The surface this nanobody covers is a stretch of helix with loops beside it, where leucines and aromatic rings lie among charged side chains. It belongs to an HNH endonuclease signature motif containing protein from Bacillaceae. All structures and binding effects here are computed predictions, not measurements.

Target sequence: MKFELQPYSKEQQLAGHQREKDTPKYKPKRFNRRKRQTKKVDYKGIKIPSRAKRSEFTLKDKQKIIELYGDGCLFCYSPYVEYHHRKFRSGLGRNNPRNGAPLCNLHHRQVHEQPELAEKLREEARERFSEDYFKDKYDLWKEGKIERPTDELFERFFEGVEKVD

Starting nanobody: EVQLQASGGGLVQAGGSLRLSCAASGSDLLVIYFAWYRQSPGKERELVAKSFGGTTSYADSVKGRFTISNDAAKNTVDLQMNSLKPEDTAVYYCNAEVYYQDGGTYKIGDVWGQGTQVTVSS

In silico complex, binder last:
Amino acid sequence: MKFELQPYSKEQQLAGHQREKDTPKYKPKRFNRRKRQTKKVDYKGIKIPSRAKRSEFTLKDKQKIIELYGDGCLFCYSPYVEYHHRKFRSGLGRNNPRNGAPLCNLHHRQVHEQPELAEKLREEARERFSEDYFKDKYDLWKEGKIERPTDELFERFFEGVEKVD
Amino acid sequence: EVQLQASGGGLVQAGGSLRLSCAASGSDLLVIYFAWYRQSPGKERELVAKSFGGTTSYADSVKGRFTISNDAAKNTVDLQMNSLKPEDTAVYYCNAEVYYQDGGTYKIGDVWGQGTQVTVSS
């Protein structure tokens, strides 16, 4: 199985489809202009990105998902995939690539419509990467599982819990 | 109705190789994963290898020697067994968990193939 991006199909996959769960909705502005920093929460002297940024798969995240799980739909191997959050964004599923699942449009819809199938995907990730598979470095740090929220400690944590063959 | 058909067993000398194959047949089904189990006389059936999408897992006793692979378009799974040892002698069973429609309701079920004998002589 190749993990290299193919110029056409992989770039199309990586660039293409993002699901936006929420429609924009109008909310009254409170007193916020001088409080732009409130979108970043300081915790023990470290600024934490917004919830939205912590759940969106970047291009780098998608490339890692392909390395972990393969370059096609988990159920049919179609190269035209969307990147599903196993732990949903609404339930604090982060952009940790281990929380990702490459699925074609058809199977992505089935996973969202069928709770038992969605749970099977969570079980797979949980078995391989522990109960923490959906958490980012800030979650692990707040829980005391890593000393600082750095990418190095984050990856080292998952190297230590991964059940690989 | 879903059926699994396994093939590829037989007699082989220690150090040799065999390739087992298993095909799922049936209409309107989605295979969630495939697995291979084995059972030696007097022992419990044990998981040998499991494949779900890009994730595979193996029993410690076969890591590095056995490779599971599947073809979702054909609904087949293979087990390539290299560097075979007498202790690999067993009946090998393929297993699949399938997502299928029954009367307008989707269900998940386990399906088992008939075993295929693998015998490794010293």

Numbering is sequential along each chain and follows no antibody scheme. The binder's CDR1 rests against target Phe75, His107, Leu117 and Lys120. CDR2 meets Leu121, Glu124, Glu127 and Arg128 on the target's helix and reaches its terminal Asp165, while CDR3 covers target Gln114, Glu116 and Lys120.

## Round 1: L30P and G53K

The binder receives L30P and G53K, and the predicted outcome is a decline in binding. Binder Leu30 packs against target Phe75 and His107, while Gly53 grazes target Leu74 and Tyr77. The variant cannot be placed reliably, so its contacts are unknown. Proline may strain CDR1, or lysine may crowd CDR2.

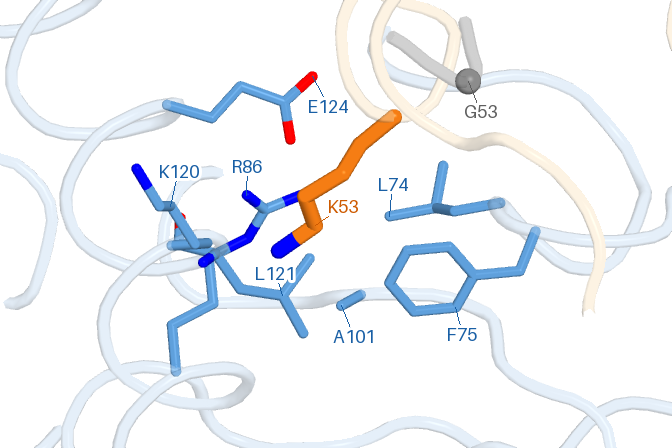
G53K laid onto the earlier pose, with the old side chain gray, the new one orange and target residues, including Leu74, Phe75 and Leu121, blue. Dashes in these pictures mark polar contacts in a single prediction; the text follows the consensus of the predictions, so the two can differ.

## Round 2: T56V and Y106L

Next to the best design so far, the T56V and Y106L variant is predicted to bind worse. Binder Thr56 only brushes target Asp165, as binder Tyr106 does target Gln114. Both substitutions remove a hydroxyl, but such light contacts do not explain the decline, and no dependable pose emerges.

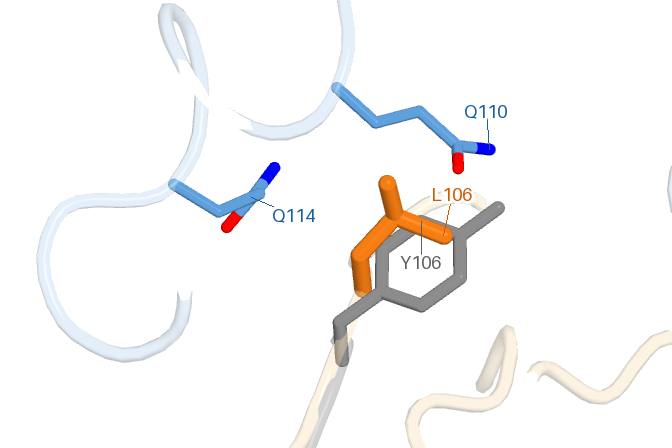
Y106L beside target Gln110 and Gln114.

## Round 3: S57G

S57G is expected to be detrimental to binding. Binder Ser57 makes a backbone hydrogen bond with target Asp165. Glycine could in principle keep that bond, so its extra flexibility may be the problem, though the variant's placement is too uncertain to tell.

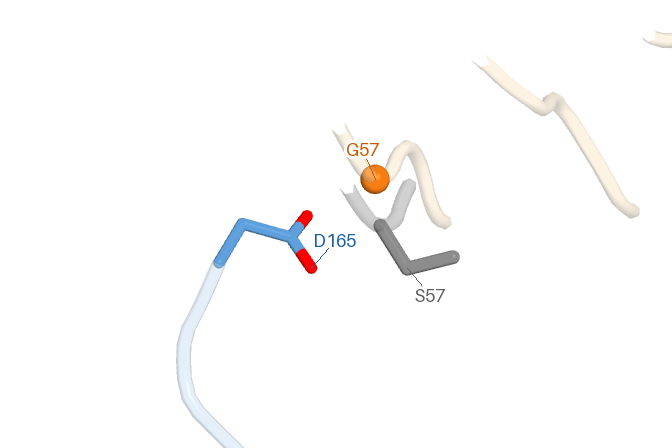
S57G beside target Asp165.

## Round 4: L30I and I108R

L30I and I108R are evaluated together, and the computed call is unfavorable. Isoleucine branches closer to the backbone than leucine, which might spoil the fit against target Phe75 and His107. Binder Ile108 lies on target Glu116 and Lys120, where arginine would meet a like charge as well as an opposite one. With no trustworthy pose, either substitution could be responsible.

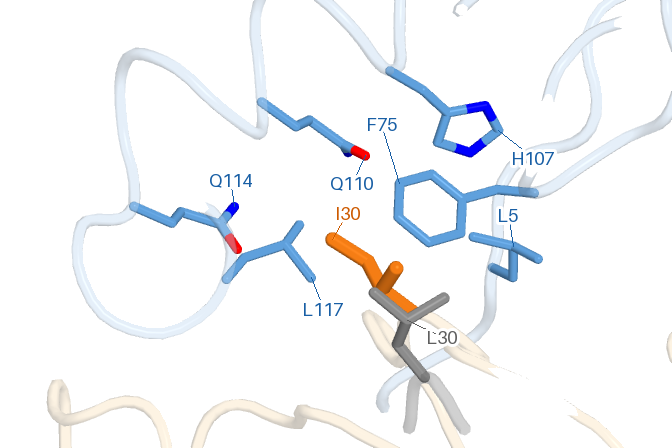
L30I with target Phe75, His107, Gln110 and Leu117.

## Round 5: L30Y

A single change is made, L30Y, and predicted binding declines. The model gives no clear arrangement to replace leucine's contacts with target Phe75 and His107. A rigid ring with a polar tip is plausibly too bulky here, even among aromatic neighbors.

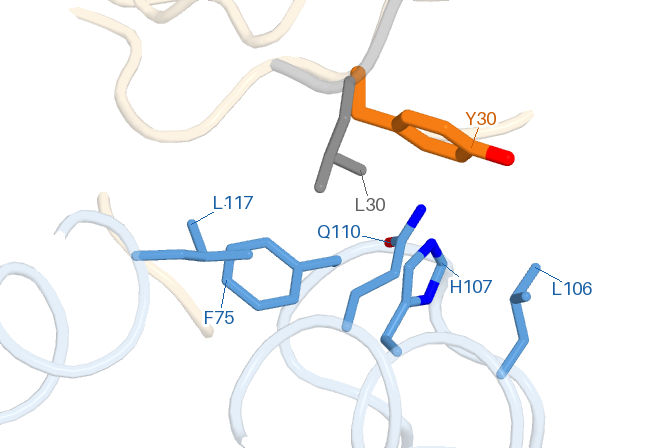
L30Y laid onto the earlier pose, near target Phe75, His107 and Leu117.

## Round 6: T55S and E97D

The T55S and E97D variant is modelled as binding worse than the best design so far. Binder Thr55 hydrogen-bonds to target Glu124 and Arg128, and binder Glu97 forms a salt bridge with target Lys120. The substitutions keep the hydroxyl and the charge, but each removes a carbon. Lost packing or reach may matter, although the new contacts are unresolved.

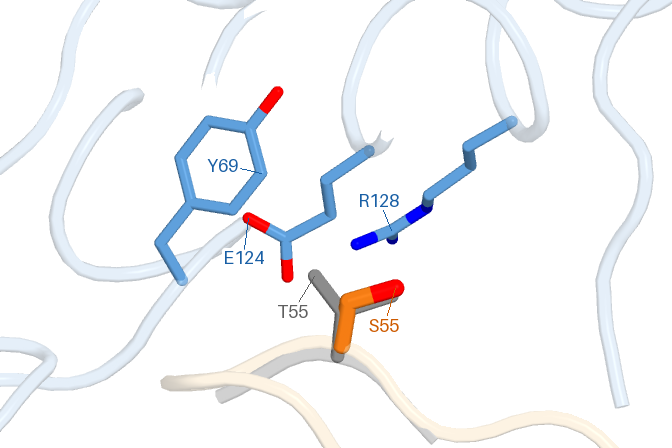
T55S laid onto the earlier pose, near target Tyr69, Glu124 and Arg128.

## Round 7: F52L

F52L is predicted to harm binding. Binder Phe52, in CDR2, lays its ring against Leu121 and Glu124 on the target's helix. The variant has no reliable pose, but leucine is also hydrophobic, so the ring's size or flatness probably counts.

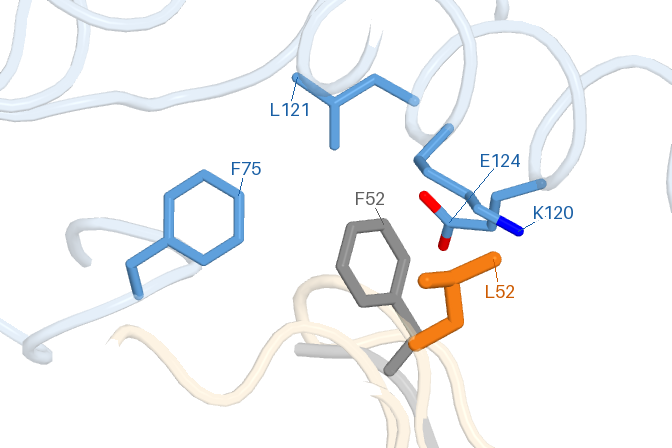
F52L with target Phe75, Lys120, Leu121 and Glu124.

## Round 8: F52L and E97D

F52L is evaluated with E97D, and the prediction is unfavorable. The pair removes the ring from target Leu121 and Glu124 and shortens the acid facing target Lys120, leaving no convincing pose. Since F52L fares worse by itself, this says little about aspartate. The starting nanobody remains the best design so far.

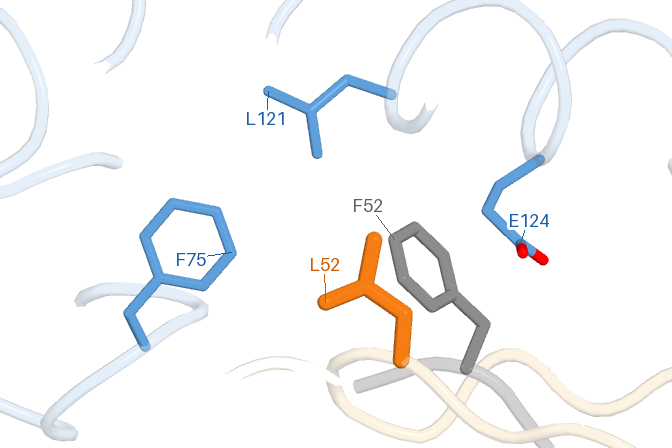
F52L with target Phe75, Leu121 and Glu124.

## Round 9: L30M

The binder receives L30M, and the predicted outcome is an improvement. Met30 keeps the contacts with target Phe75 and His107, adds target Leu117, and the binder's pose shifts. Its flexible, unbranched chain probably reaches across this patch in a way that leucine and tyrosine cannot. L30M is carried forward.

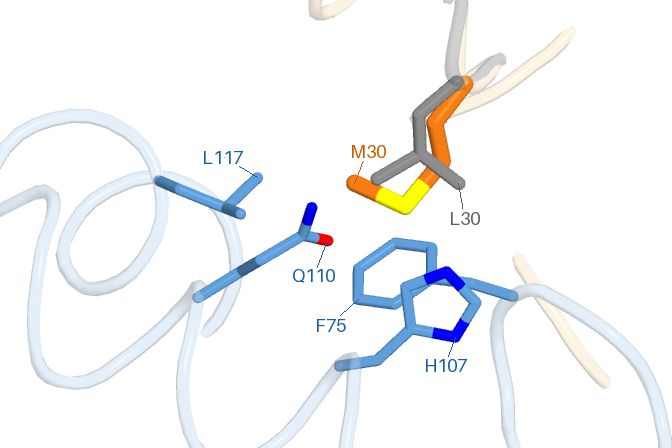
L30M with target Phe75, His107, Gln110 and Leu117.

## Round 10: I32L and F52Y

Next to the best design so far, the I32L and F52Y variant is predicted to bind far worse. Binder Ile32 sits against target Leu117 and Lys120, and binder Phe52 against target Leu121 and Glu124. Altered branching or an added hydroxyl could upset this packing, but the variant cannot be positioned confidently and the effects cannot be separated.

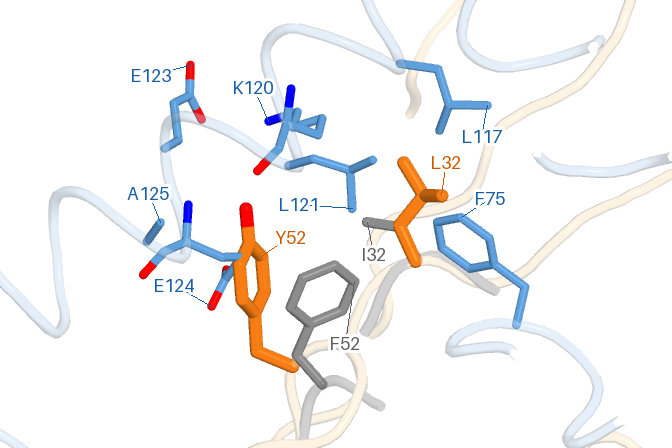
F52Y and I32L laid onto the earlier pose, near target Leu117, Lys120, Leu121 and Glu124.

## Round 11: I32T and G53S

Together, I32T and G53S are expected to be strongly detrimental. Threonine brings a hydroxyl to where isoleucine meets target Leu117 and Lys120, and serine adds a side chain near target Leu74 and Tyr77. No firm pose results. Both large declines so far involve binder Ile32, which suggests a sensitive position without isolating it.

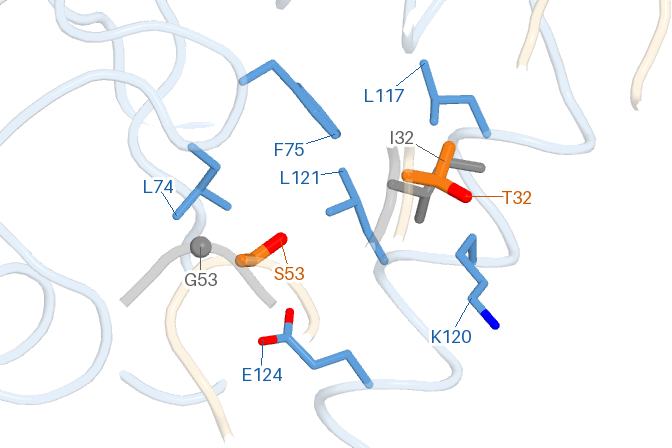
G53S and I32T with target Leu74, Phe75, Leu117 and Lys120.

## Round 12: G54R

G54R is evaluated, and the computed call is favorable. Binder Gly54 only skims target Leu68, Tyr69 and Leu74. Arginine lies along target Gly70 and Tyr77 and hydrogen-bonds to the backbone of target Asp71. A long chain tipped with hydrogen-bond donors seems well suited to this loop. G54R joins L30M in the best design so far.

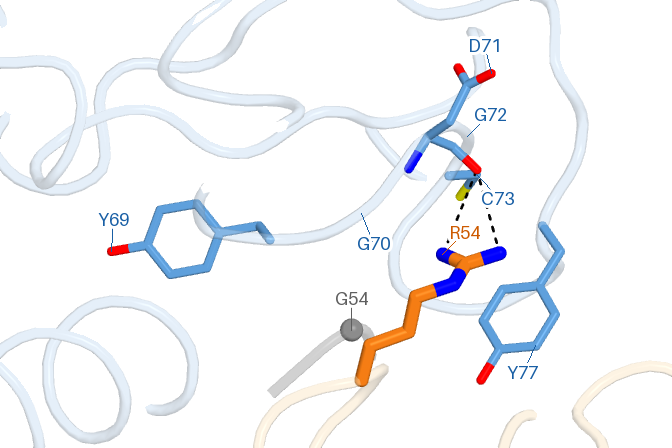
G54R with target Tyr69, Gly70, Asp71 and Tyr77.

## Round 13: F52M

The substitution is F52M, and predicted binding declines. By now binder Phe52 touches target Phe75, Lys120, Leu121 and Glu124, whereas methionine retains only Glu124. The slender chain that suits position 30 apparently cannot cover this broader surface.

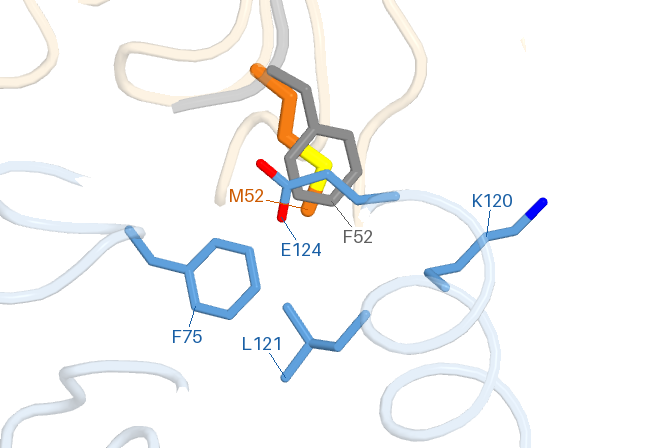
F52M, with the old binder laid onto the new pose, near target Phe75, Lys120, Leu121 and Glu124.

## Round 14: F34W and Y99F

Compared with the best design so far, the F34W and Y99F variant is predicted to bind better. Binder position 34 makes no persistent target contact before or after. Binder Tyr99 rests on target Gln110, Gln114 and Leu117, and phenylalanine keeps Gln114 and Leu117.

Elsewhere, binder Gly53 gains a backbone hydrogen bond to target Tyr77 and binder Tyr106 settles against target Gln114, while binder Thr55 loses its hydrogen bond to target Glu124. The gain may come from the loops readjusting, and neither substitution can take the credit alone. Both are carried forward.

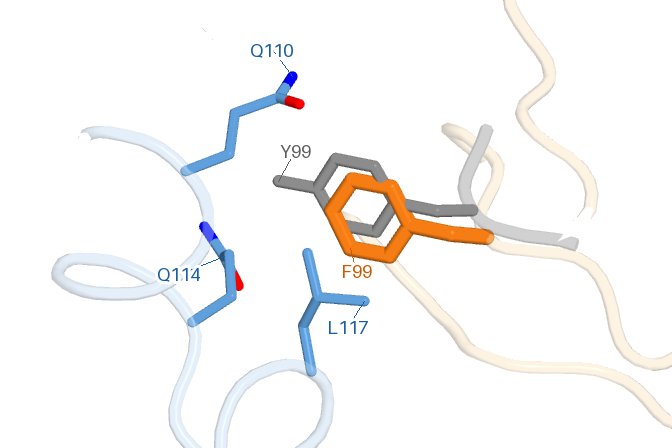
Y99F with target Gln110, Gln114 and Leu117.

## Round 15: F52M

In this new background, F52M is expected to be detrimental. Methionine keeps the ring's contacts with target Phe75 and Glu124 but loses target Leu121. That loss also appears in round 13, making it a plausible cause.

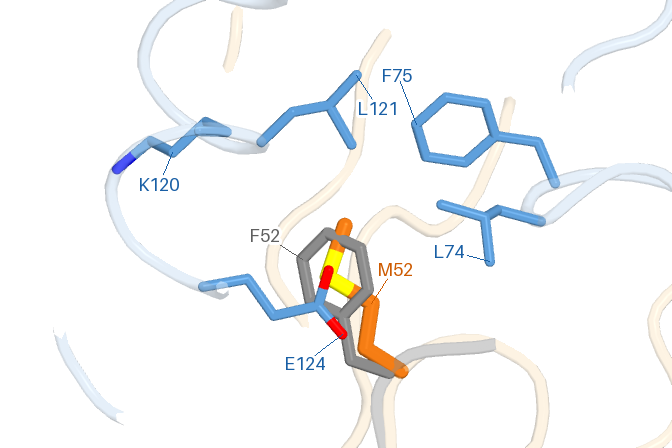
F52M with target Leu74, Phe75, Lys120, Leu121 and Glu124.

## Round 16: F52Y

F52Y is evaluated alone, and the prediction is strongly unfavorable. Tyrosine stays on target Glu124 and gains a hydrogen bond to target Glu127, but gives up target Phe75 and Leu121. Accommodating the hydroxyl probably draws the ring off its hydrophobic partners, at a cost the new bond does not repay.

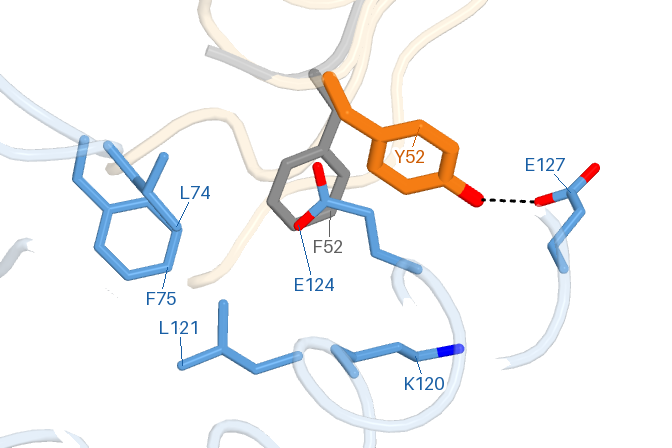
F52Y with target Phe75, Leu121, Glu124 and Glu127.

## What this target wants

The best design overall comes from round 14 and carries L30M, F34W, G54R and Y99F. It is predicted to bind far better than the starting nanobody, with moderate confidence in the modelled interface.

Final nanobody: EVQLQASGGGLVQAGGSLRLSCAASGSDLMVIYWAWYRQSPGKERELVAKSFGRTTSYADSVKGRFTISNDAAKNTVDLQMNSLKPEDTAVYYCNAEVFYQDGGTYKIGDVWGQGTQVTVSS

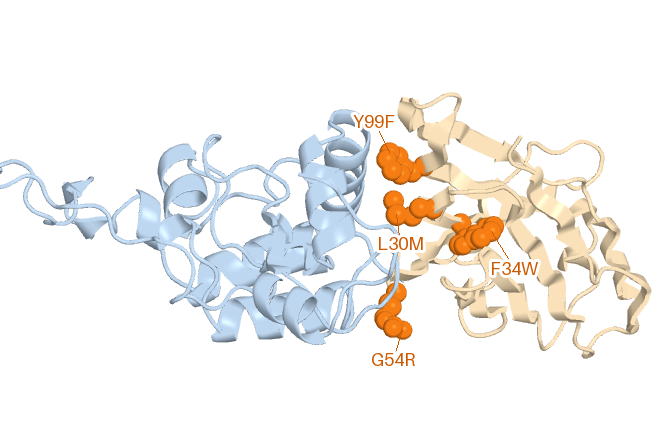
The whole final complex, with the target pale blue, the binder pale orange and side chains that differ from the start as orange spheres.

The predictions favor a closely fitted hydrophobic center. Binder position 30 does best with flexible methionine against target Phe75, His107 and Leu117. Position 52 favors phenylalanine against target Phe75, Leu121 and Glu124, and Ile32 is worth keeping on target Leu117 and Lys120. Binder Trp34 and Phe99 are supported only as a pair.

Around that center, the predictions favor arginine at binder position 54, reaching the backbone of target Asp71. The model also retains salt bridges from binder Lys50 and Glu97 to target Glu127 and Lys120, and hydrogen bonds from binder Asn70 and the Tyr58 backbone to target Tyr77 and Asp165, respectively.

On the binder, the predictions argue against tyrosine at position 30, glycine at 57, and leucine, methionine or especially tyrosine at 52, where hydrophobic packing appears to be worth more than an added hydrogen bond.